# Substitutions in a minibinder against an HxlR-family regulator

The target is a bacterial transcriptional regulator of the HxlR family, and the binder is a helical minibinder of 94 residues.

Target sequence: MDVREEPAGLLQAPPDVNARNCPSRVILEHVTSRWGVLVLAALIDGTLRFSELRRTVGGVSEKMLAQTLQTLERDGFVHREAHPVIPPRVEYSLTPLGKEAADQVWALARWTEDRTGQVIAARRTYDEARA

Starting binder sequence: GPTEEERERAKKELEDFRSEIMLDALADVIKENKGKISPEEALKKVKERVLEGAIEDWKDKLSKEDVEEVLDKLIEDLKIYLKDIEEYYKKKAQ

In silico complex, binder last:
């Protein structure tokens, strides 16, 4: 039996990521996007400048990185701090909510790394059965 | 080709995204010159540093001329930003 009372149900139906127009689905897409995962993971250990993020997240274009940072900032996961100094210092860090999201995606990333060999073996078996 | 609406939207997107890149590039330019660079020369180097990437990133929607127009506008904004910061620190020191 899996029936539970949810406090959020008092406002609306519970969030459902399987529902096409649910806001939770949009948020899930942002944090699991190719660049979203990598940006969140890159910020786990602390604050980075834009150029440091670009170097850490290999293969991302400046446009895609900027777009990703804006999306995550708008979602409340990333904090952008612009220090009014010369030379300019603009830094990105995780909010408390962003840290929670980053921990979830980091766990997935580590699981993937740990299981890559097993997945590759399964792919070979599949491909060989169809050769 | 892109419609006029798509083109204008792309210009706005470039404006919105470039401030992050422009400020970071400016910081690098000033640091590399140990602070011994005029604002005019620093901004020229910033434009030189970001131009090719912006043209490549936006080539599907914007001409080279469109990209340069937007970047020149952003360079003017950055000039004002630098001036405002300098004035702020002058007043704080009084």
């Amino acid at each position: 039996m899996d029936v539970r009372e949810e406090p959020a149900g008092l406002l609306q139906a519970p969030p459902d990521v399987n529902a096409r127009n649910c806001p939770s689905r949009v948020i899930l897409e942002h944090v699991t996007s190719r660049w979203g995962v990598l940006v969140l993971a890159a910020l786990i250990d602390g604050t980075l400048r834009f150029s440091e993020l670009r170097r850490t997240v290999g293969g991302v274009s400046e446009k895609m990185l900027a777009q990703t940072l804006q999306t995550l900032e708008r979602d409340g996961f990333v904090h952008r701090e612009a220090h009014p100094v010369i030379p300019p210092r603009v830094e990105y860090s995780l909010t408390p909510l962003g840290k929670e999201a980053a921990d979830q995606v980091w766990a997935l990333a580590r699981w993937t790394e740990d299981r890559t060999g097993q997945v590759i073996a399964a792919r070979r078996t599949y491909d060989e059965a169809r050769a | 080709g892109p419609t006029e609406e798509e083109r204008e939207r792309a210009k706005k997107e470039l404006e919105d995204f470039r401030s992050e890149i422009m400020l970071d590039a400016l910081a690098d330019v000033i640091k590399e010159n140990k602070g011994k660079i005029s604002p005019e020369e620093a901004l020229k180097k910033v434009k030189e540093r970001v131009l090719e990437g912006a043209i490549e990133d936006w080539k599907d929607k914007l001409s080279k001329e469109d990209v340069e127009e937007v970047l020149d506008k952003l360079i003017e904004d950055l000039k004002i930003y630098l001036k405002d910061i300098e004035e702020y620190y002058k007043k704080k020191a009084q």

The site on the target includes a helical face carrying Phe50, Ser51, Glu62, Lys63, Ala66, Gln67 and Gln70, with Arg49 in an adjoining loop. It continues across strands bearing Arg80, Val90 and Tyr92 to a nonpolar loop running from Pro84 to Pro88. The binder's first helix spans both regions, its second meets target Lys63, and its third and fourth reach the nonpolar loop.

Every structure and every change in binding described here is a computed prediction rather than a measurement. Each trial alters the current lead, meaning the best design so far, and is compared with it.

## Trial 1: p.Phe17Ile + p.Glu86Lys

Binder Phe17 lies against target Lys63, Ala66, Gln67 and Gln70, while binder Glu86 only grazes target Ile86. With both substitutions present, the binder's predicted hold on the target stays about the same, and the starting design remains the lead.

Ile17 keeps only target Ala66, and Lys86 is as peripheral as the glutamate was. The aromatic ring's wider reach apparently adds little.

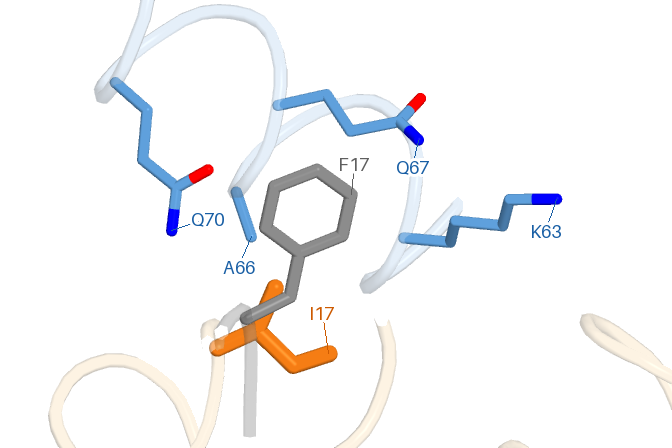
Binder p.Phe17Ile, with the old side chain gray and the new one orange, beside target Lys63, Ala66, Gln67 and Gln70 in blue. In every panel, a dashed line is a polar contact in that particular model; a bond that most other predictions lack is treated as absent in the text.

## Trial 2: p.Ile85Pro

Ile85, in the binder's fourth helix, rests on target Pro84, Val85 and Ile86. Set against the current lead, this substitution is predicted to outperform it by a wide margin, and it is carried forward.

Pro85 touches the same residues, but the surroundings change. Binder Tyr81 gains hydrogen bonds to the backbone of target His83 and Val85 and settles against Val85, while binder Leu82 leaves target Ile86. Proline is compact and restricts its own backbone, so it may help this corner of the binder fit the loop. The new hydrogen bonds need not be the cause.

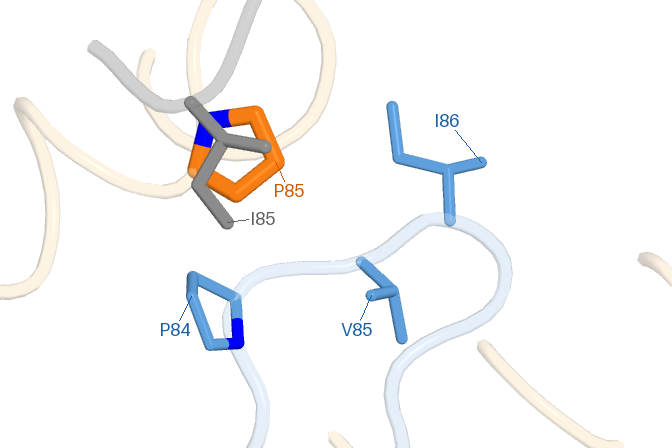
Binder p.Ile85Pro beside target Pro84, Val85 and Ile86.

## Trial 3: p.Glu20Leu + p.Leu26Arg

In the binder's first helix, Glu20 forms a salt bridge with target Arg80 and touches target Phe50, while Leu26 meets target Pro88. With these substitutions, the binder is expected to bind far less avidly, and both are dropped.

The variant cannot be placed reliably on the target, so its contacts are unknown. Losing a charge pair could be responsible, as could putting a charge against a nonpolar ring.

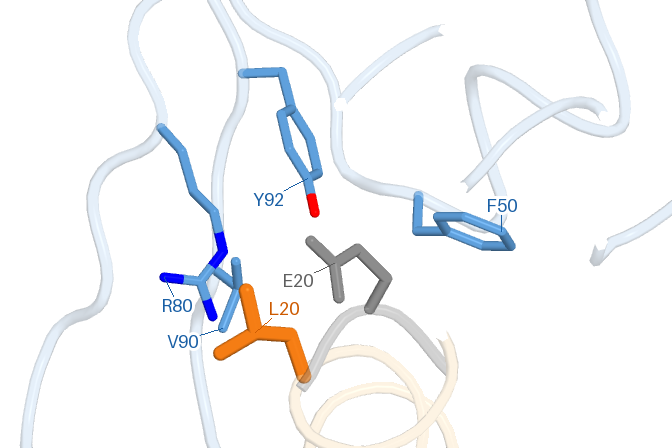
Binder p.Glu20Leu, overlaid on the earlier design's pose, with target Phe50, Arg80, Val90 and Tyr92.

## Trial 4: p.Asp16Asn + p.Tyr81Phe

Binder Asp16 just brushes target Gln70. Binder Tyr81, in the third helix, hydrogen-bonds to the target backbone at His83 and Val85 and lies against target Val85, Ile86 and Pro88. This pair is flagged as probably indistinguishable from the current lead in modelled binding, and is not kept.

Asn16 hydrogen-bonds to target Gln70. Phe81, lacking the hydroxyl, loses the backbone bonds but retains target Ile86 and Pro88, and binder Leu82 returns to Ile86. Either those bonds contribute little or the gains offset them.

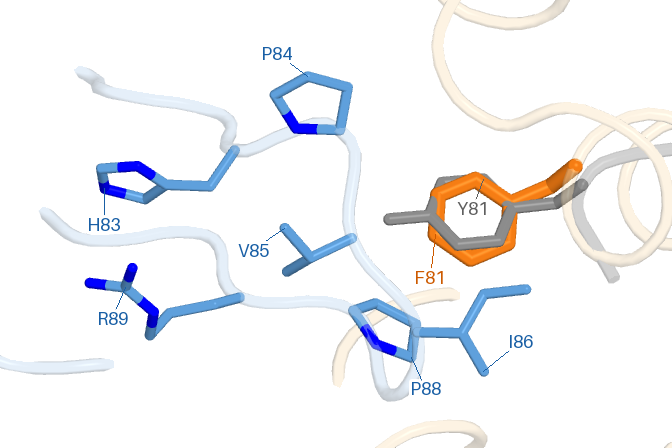
Binder p.Tyr81Phe with target His83, Pro84, Val85, Ile86, Pro88 and Arg89.

## Trial 5: p.Phe17Ile + p.Glu86Lys

This pair returns on the proline-containing lead, where binder Phe17 touches target Ala66 and Gln67, and binder Glu86 touches target Pro84. The predicted outcome for engagement of the target is essentially no change, so the lead stands.

Ile17 reaches target Lys63, Ala66 and Gln67, Lys86 stays on target Pro84, and binder Asp16 gains a hydrogen bond to target Gln70. The contact at binder position 86 seems indifferent to the sign of the charge.

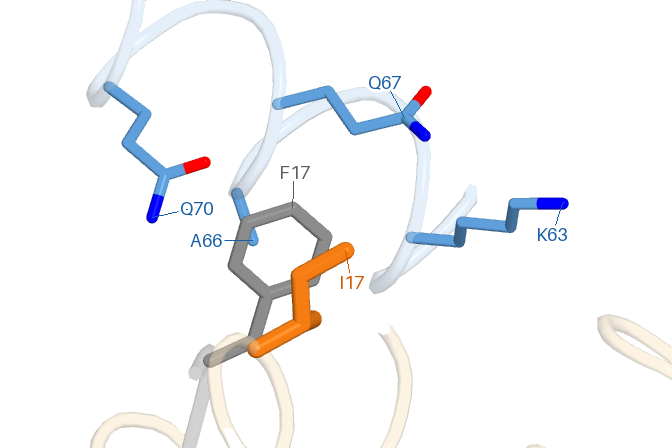
Binder p.Phe17Ile facing target Lys63, Ala66, Gln67 and Gln70.

## Trial 6: p.Leu26Tyr + p.Ala27Gln

Binder Leu26 and Ala27 both sit against target Pro88. After these substitutions, the binder shows a large loss in predicted affinity relative to the current lead, and neither is retained.

No dependable arrangement of the complex emerges. Larger, more polar side chains may crowd the target's loop, though neither can be blamed separately.

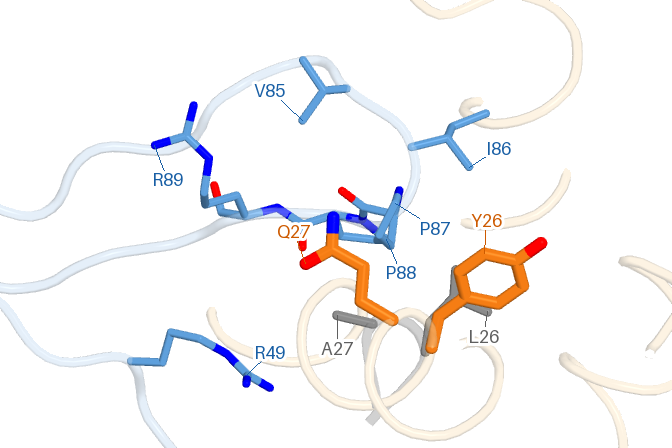
Binder p.Leu26Tyr + p.Ala27Gln, overlaid on the earlier design's pose, with target Arg49 and Val85 through Arg89.

## Trial 7: p.Lys31Tyr

Binder Lys31 touches target Pro87 and brings its positive charge close to that of target Arg49. With tyrosine in its place, the binder's computed hold is about as firm as before, and the lead is unchanged.

Tyr31 preserves the proline contact and removes the like-charge pairing. That repulsion was probably mild, as it often is for a flexible lysine.

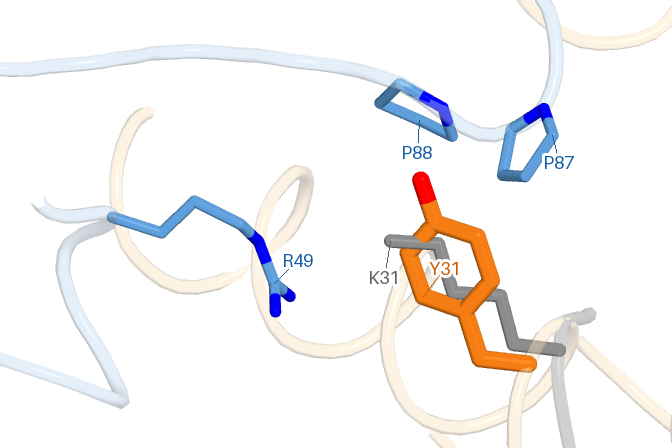
Binder p.Lys31Tyr near target Arg49, Pro87 and Pro88.

## Trial 8: p.Trp58Tyr + p.Tyr81Met

Binder Trp58, in the second helix, leans on target Lys63, while binder Tyr81 makes its hydrogen bonds and nonpolar contacts along the target's loop. In predicted standing, this set roughly matches the current lead and is not adopted.

Tyr58 still meets target Lys63, which gains a salt bridge from binder Glu13. Met81 keeps only target Pro88. The hydrogen bonds of Tyr81 again look dispensable, although the new bridge could mask a cost.

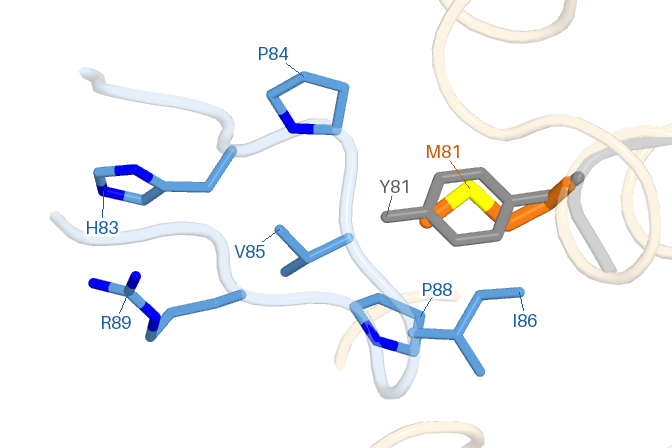
Binder p.Tyr81Met with target His83, Pro84, Val85, Ile86, Pro88 and Arg89.

## Trial 9: p.Tyr89Arg

Tyr89, in the binder's fourth helix, covers target Ala82 and Pro84. With arginine here, the binder is predicted to bind less avidly, so tyrosine stays.

The arginine scarcely reaches target Pro84, and binder Asp24 loses its packing against target Ser51. A broad ring probably suits this nonpolar patch better than a flexible, charged chain.

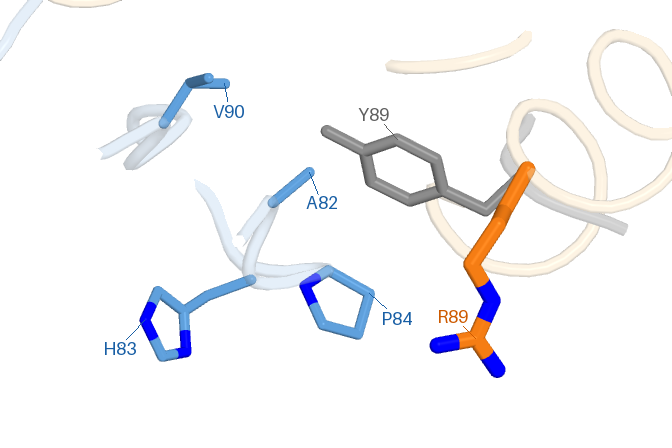
Binder p.Tyr89Arg beside target Ala82, His83, Pro84 and Val90.

## Trial 10: p.Ser19Glu + p.Pro85Leu

Binder Ser19 hydrogen-bonds to target Arg80, and binder Pro85 nestles against target Pro84, Val85 and Ile86. The prediction flags this pair as far looser than the current lead, and it is discarded.

Glu19 forms a salt bridge with target Arg80, but Leu85 retains only target Ile86. Binder Ala27 shifts from target Pro88 to Pro87, which binder Lys31 no longer touches. Replacing proline plausibly disturbs the fit around the loop, and the added salt bridge does not rescue the pair.

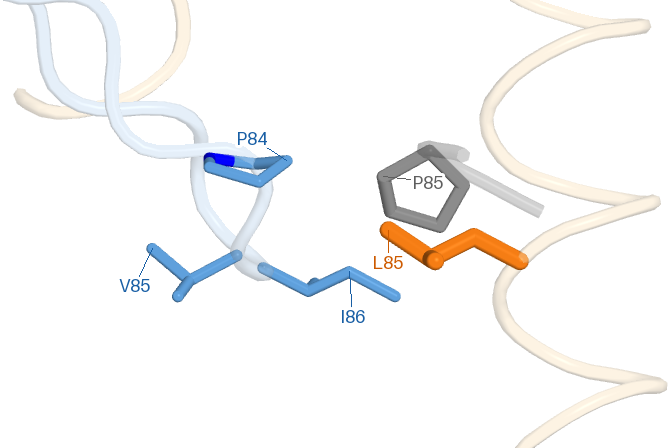
Binder p.Pro85Leu, with the old binder overlaid on the new pose, beside target Pro84, Val85 and Ile86.

## Trial 11: p.Phe17Ile + p.Met22Ala

Binder Phe17 touches target Ala66 and Gln67, whereas binder Met22 has no consistent partner on the target. The computed outcome for engagement is no appreciable change, and the lead carries on.

Ile17 again adds target Lys63, and Ala22 stays out of the interface. Binder Glu13 gains a hydrogen bond to target Gln67 as binder Asp57 loses one to the backbone of target Lys63. Either hydrophobic side chain seems adequate at position 17.

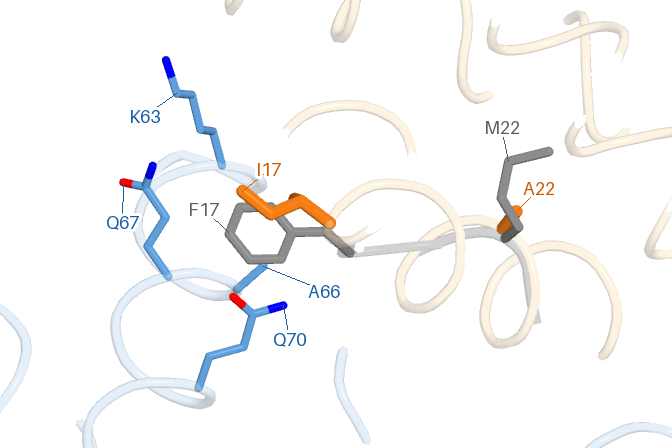
Binder p.Phe17Ile + p.Met22Ala with target Lys63, Ala66, Gln67 and Gln70.

## Trial 12: p.Leu23His

Leu23, in the binder's first helix, contacts target Pro88 and Val90. After this substitution, the binder shows a loss in modelled affinity relative to the current lead, so leucine is kept.

His23 holds on to target Pro88 but loses Val90, and binder Leu82 replaces binder Tyr81 against target Ile86. Flat, polar histidine is likely a poorer match for this hydrophobic surface.

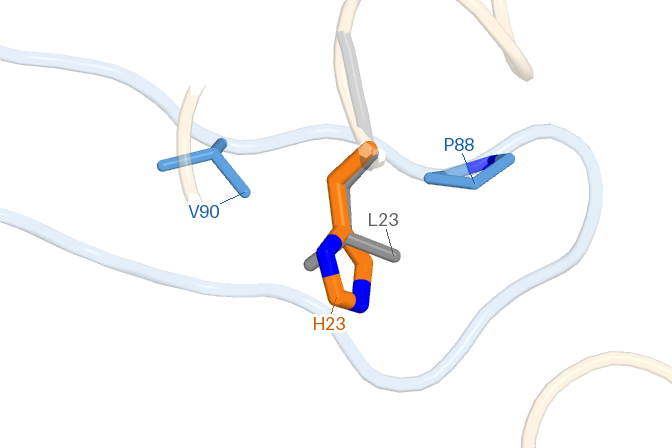
Binder p.Leu23His beside target Pro88 and Val90.

## Trial 13: p.Arg18Gln + p.Ala27Tyr

In the binder's first helix, Arg18 makes no lasting contact with the target, and Ala27 touches only target Pro88. Provided both substitutions are present, the binder's hold is predicted to tighten, and this variant becomes the current lead.

Tyr27 spreads over target Arg49, Pro87, Pro88 and Arg89, while Gln18 merely skims target Glu62. Binder Asp16 and Asp28 gain hydrogen bonds to target Gln70 and Ser51 respectively, though binder Asp24 loses a backbone hydrogen bond with target Arg49. Aromatic rings sit well against proline and arginine, making tyrosine the likelier contributor, but neither substitution is tested alone.

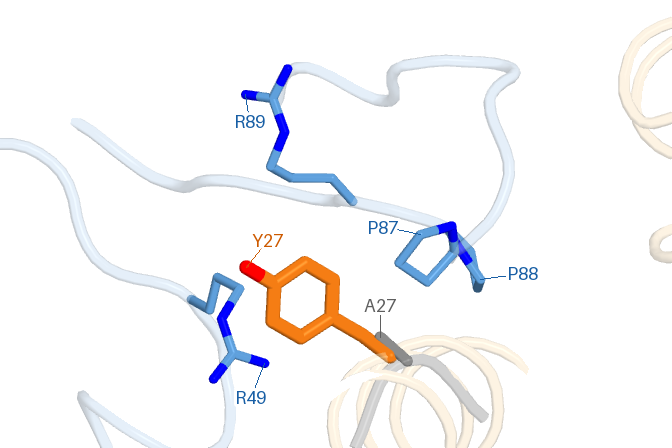
Binder p.Ala27Tyr with target Arg49, Pro87, Pro88 and Arg89.

## Trial 14: p.Glu20Gly + p.Lys31Asp

Binder Glu20 pairs with target Arg80, and binder Lys31 rests on target Pro87. Ranked against the current lead, this set is predicted to underperform it severely and goes no further.

The binder's placement is too uncertain to assign contacts. Glycine cannot form the salt bridge and tends to destabilize helices, either of which could explain the loss, although Asp31 may share responsibility.

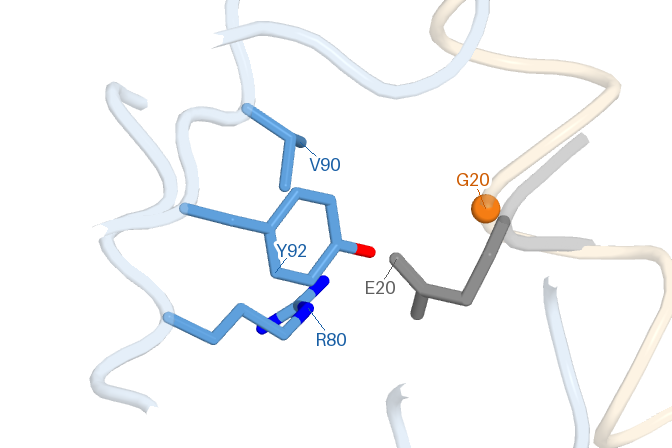
Binder p.Glu20Gly, overlaid on the earlier design's pose, with target Arg80, Val90 and Tyr92.

## Trial 15: p.Tyr27Ile + p.Pro85Ile

Binder Tyr27 spans target Arg49 and Pro87 through Arg89, while binder Pro85 covers target Pro84 through Ile86. With isoleucine at both positions, the binder is expected to bind less avidly, and the lead is retained.

Ile27 keeps the target's arginines but loses its prolines, and Ile85 shifts to target Ile86 and Pro87. Binder Leu26 and Lys31 also leave the loop. New hydrogen bonds appear, including one from binder Glu20 to target Tyr92, but seemingly cannot make up for the altered packing.

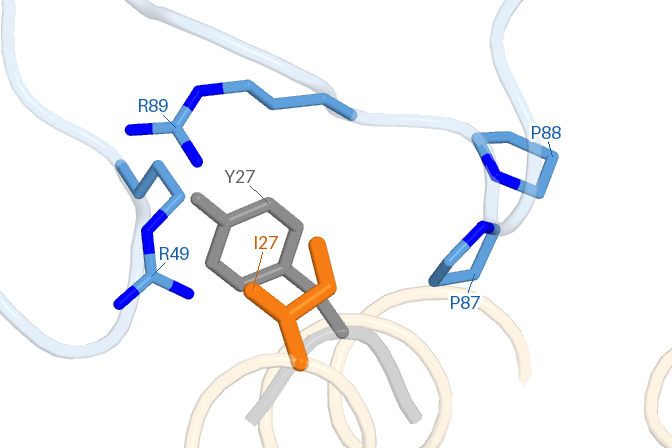
Binder p.Tyr27Ile with target Arg49, Pro87, Pro88 and Arg89.

## Trial 16: p.Gln18Ser + p.Pro85Phe

Binder Gln18 lightly touches target Glu62, and binder Pro85 sits on target Pro84, Val85 and Ile86. This pair is flagged as looser than the current lead in predicted binding, and is set aside.

Ser18 has no stable target contact, and Phe85 meets only target Ile86. Binder Leu26 and Tyr27 both lose target Pro88, with Leu26 moving to target Pro87. Like leucine and isoleucine, phenylalanine probably seats the binder on the loop less well than proline does.

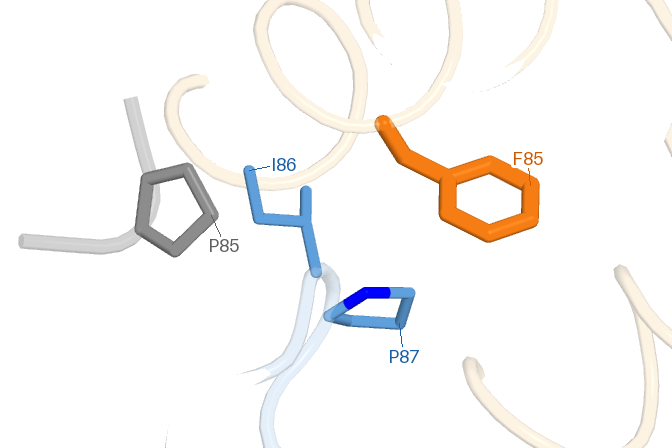
Binder p.Pro85Phe, with the old binder overlaid on the new pose, beside target Ile86 and Pro87.

## The resulting design: p.Arg18Gln + p.Ala27Tyr + p.Ile85Pro

The best design overall is the lead from trial 13. It ranks far above the start in predicted binding, and its interface is modelled with confidence.

Final binder sequence: GPTEEERERAKKELEDFQSEIMLDALYDVIKENKGKISPEEALKKVKERVLEGAIEDWKDKLSKEDVEEVLDKLIEDLKIYLKDPEEYYKKKAQ

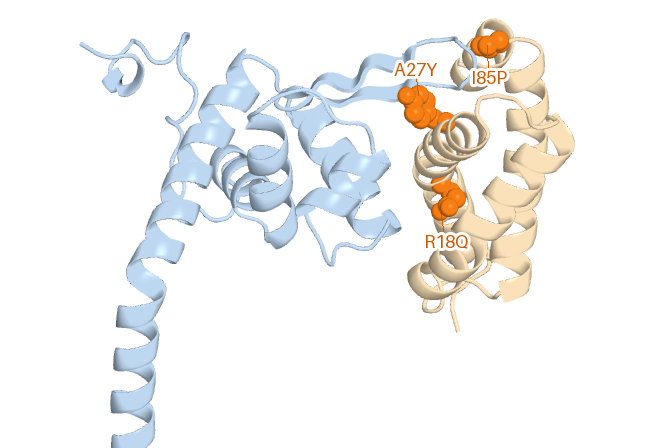
The whole final complex, with the target pale blue, the binder pale orange and the side chains that differ from the start as orange spheres.

## What this target wants from a binder

The predictions favor a close fit around the target's proline-rich loop and the strands beside it. Single substitutions give the clearest evidence, supporting proline at binder position 85, leucine at 23 and tyrosine at 89. Tyrosine at 27 also appears favorable, though its gain comes in company with binder Gln18.

The favored design also sets acidic side chains against the target's arginines: binder Glu20 pairs with target Arg80, and binder Asp24 and Asp28 with target Arg49. Those aspartates are never varied, nor is binder Ile21 on target Phe50, so their importance is inferred from contacts alone. Every variant replacing binder Glu20 or Leu26 fares far worse, always alongside another substitution, so an acid at 20 and an aliphatic side chain at 26 are the cautious choices.

Binder positions 16, 17, 22, 58, 81 and 86 tolerate the alternatives tried, and 31 accepts tyrosine, all without clear benefit. The predictions argue against bulky replacements for binder Pro85, polar or charged replacements for binder Leu23 and Tyr89, and giving up packing on the loop in exchange for extra hydrogen bonds or salt bridges.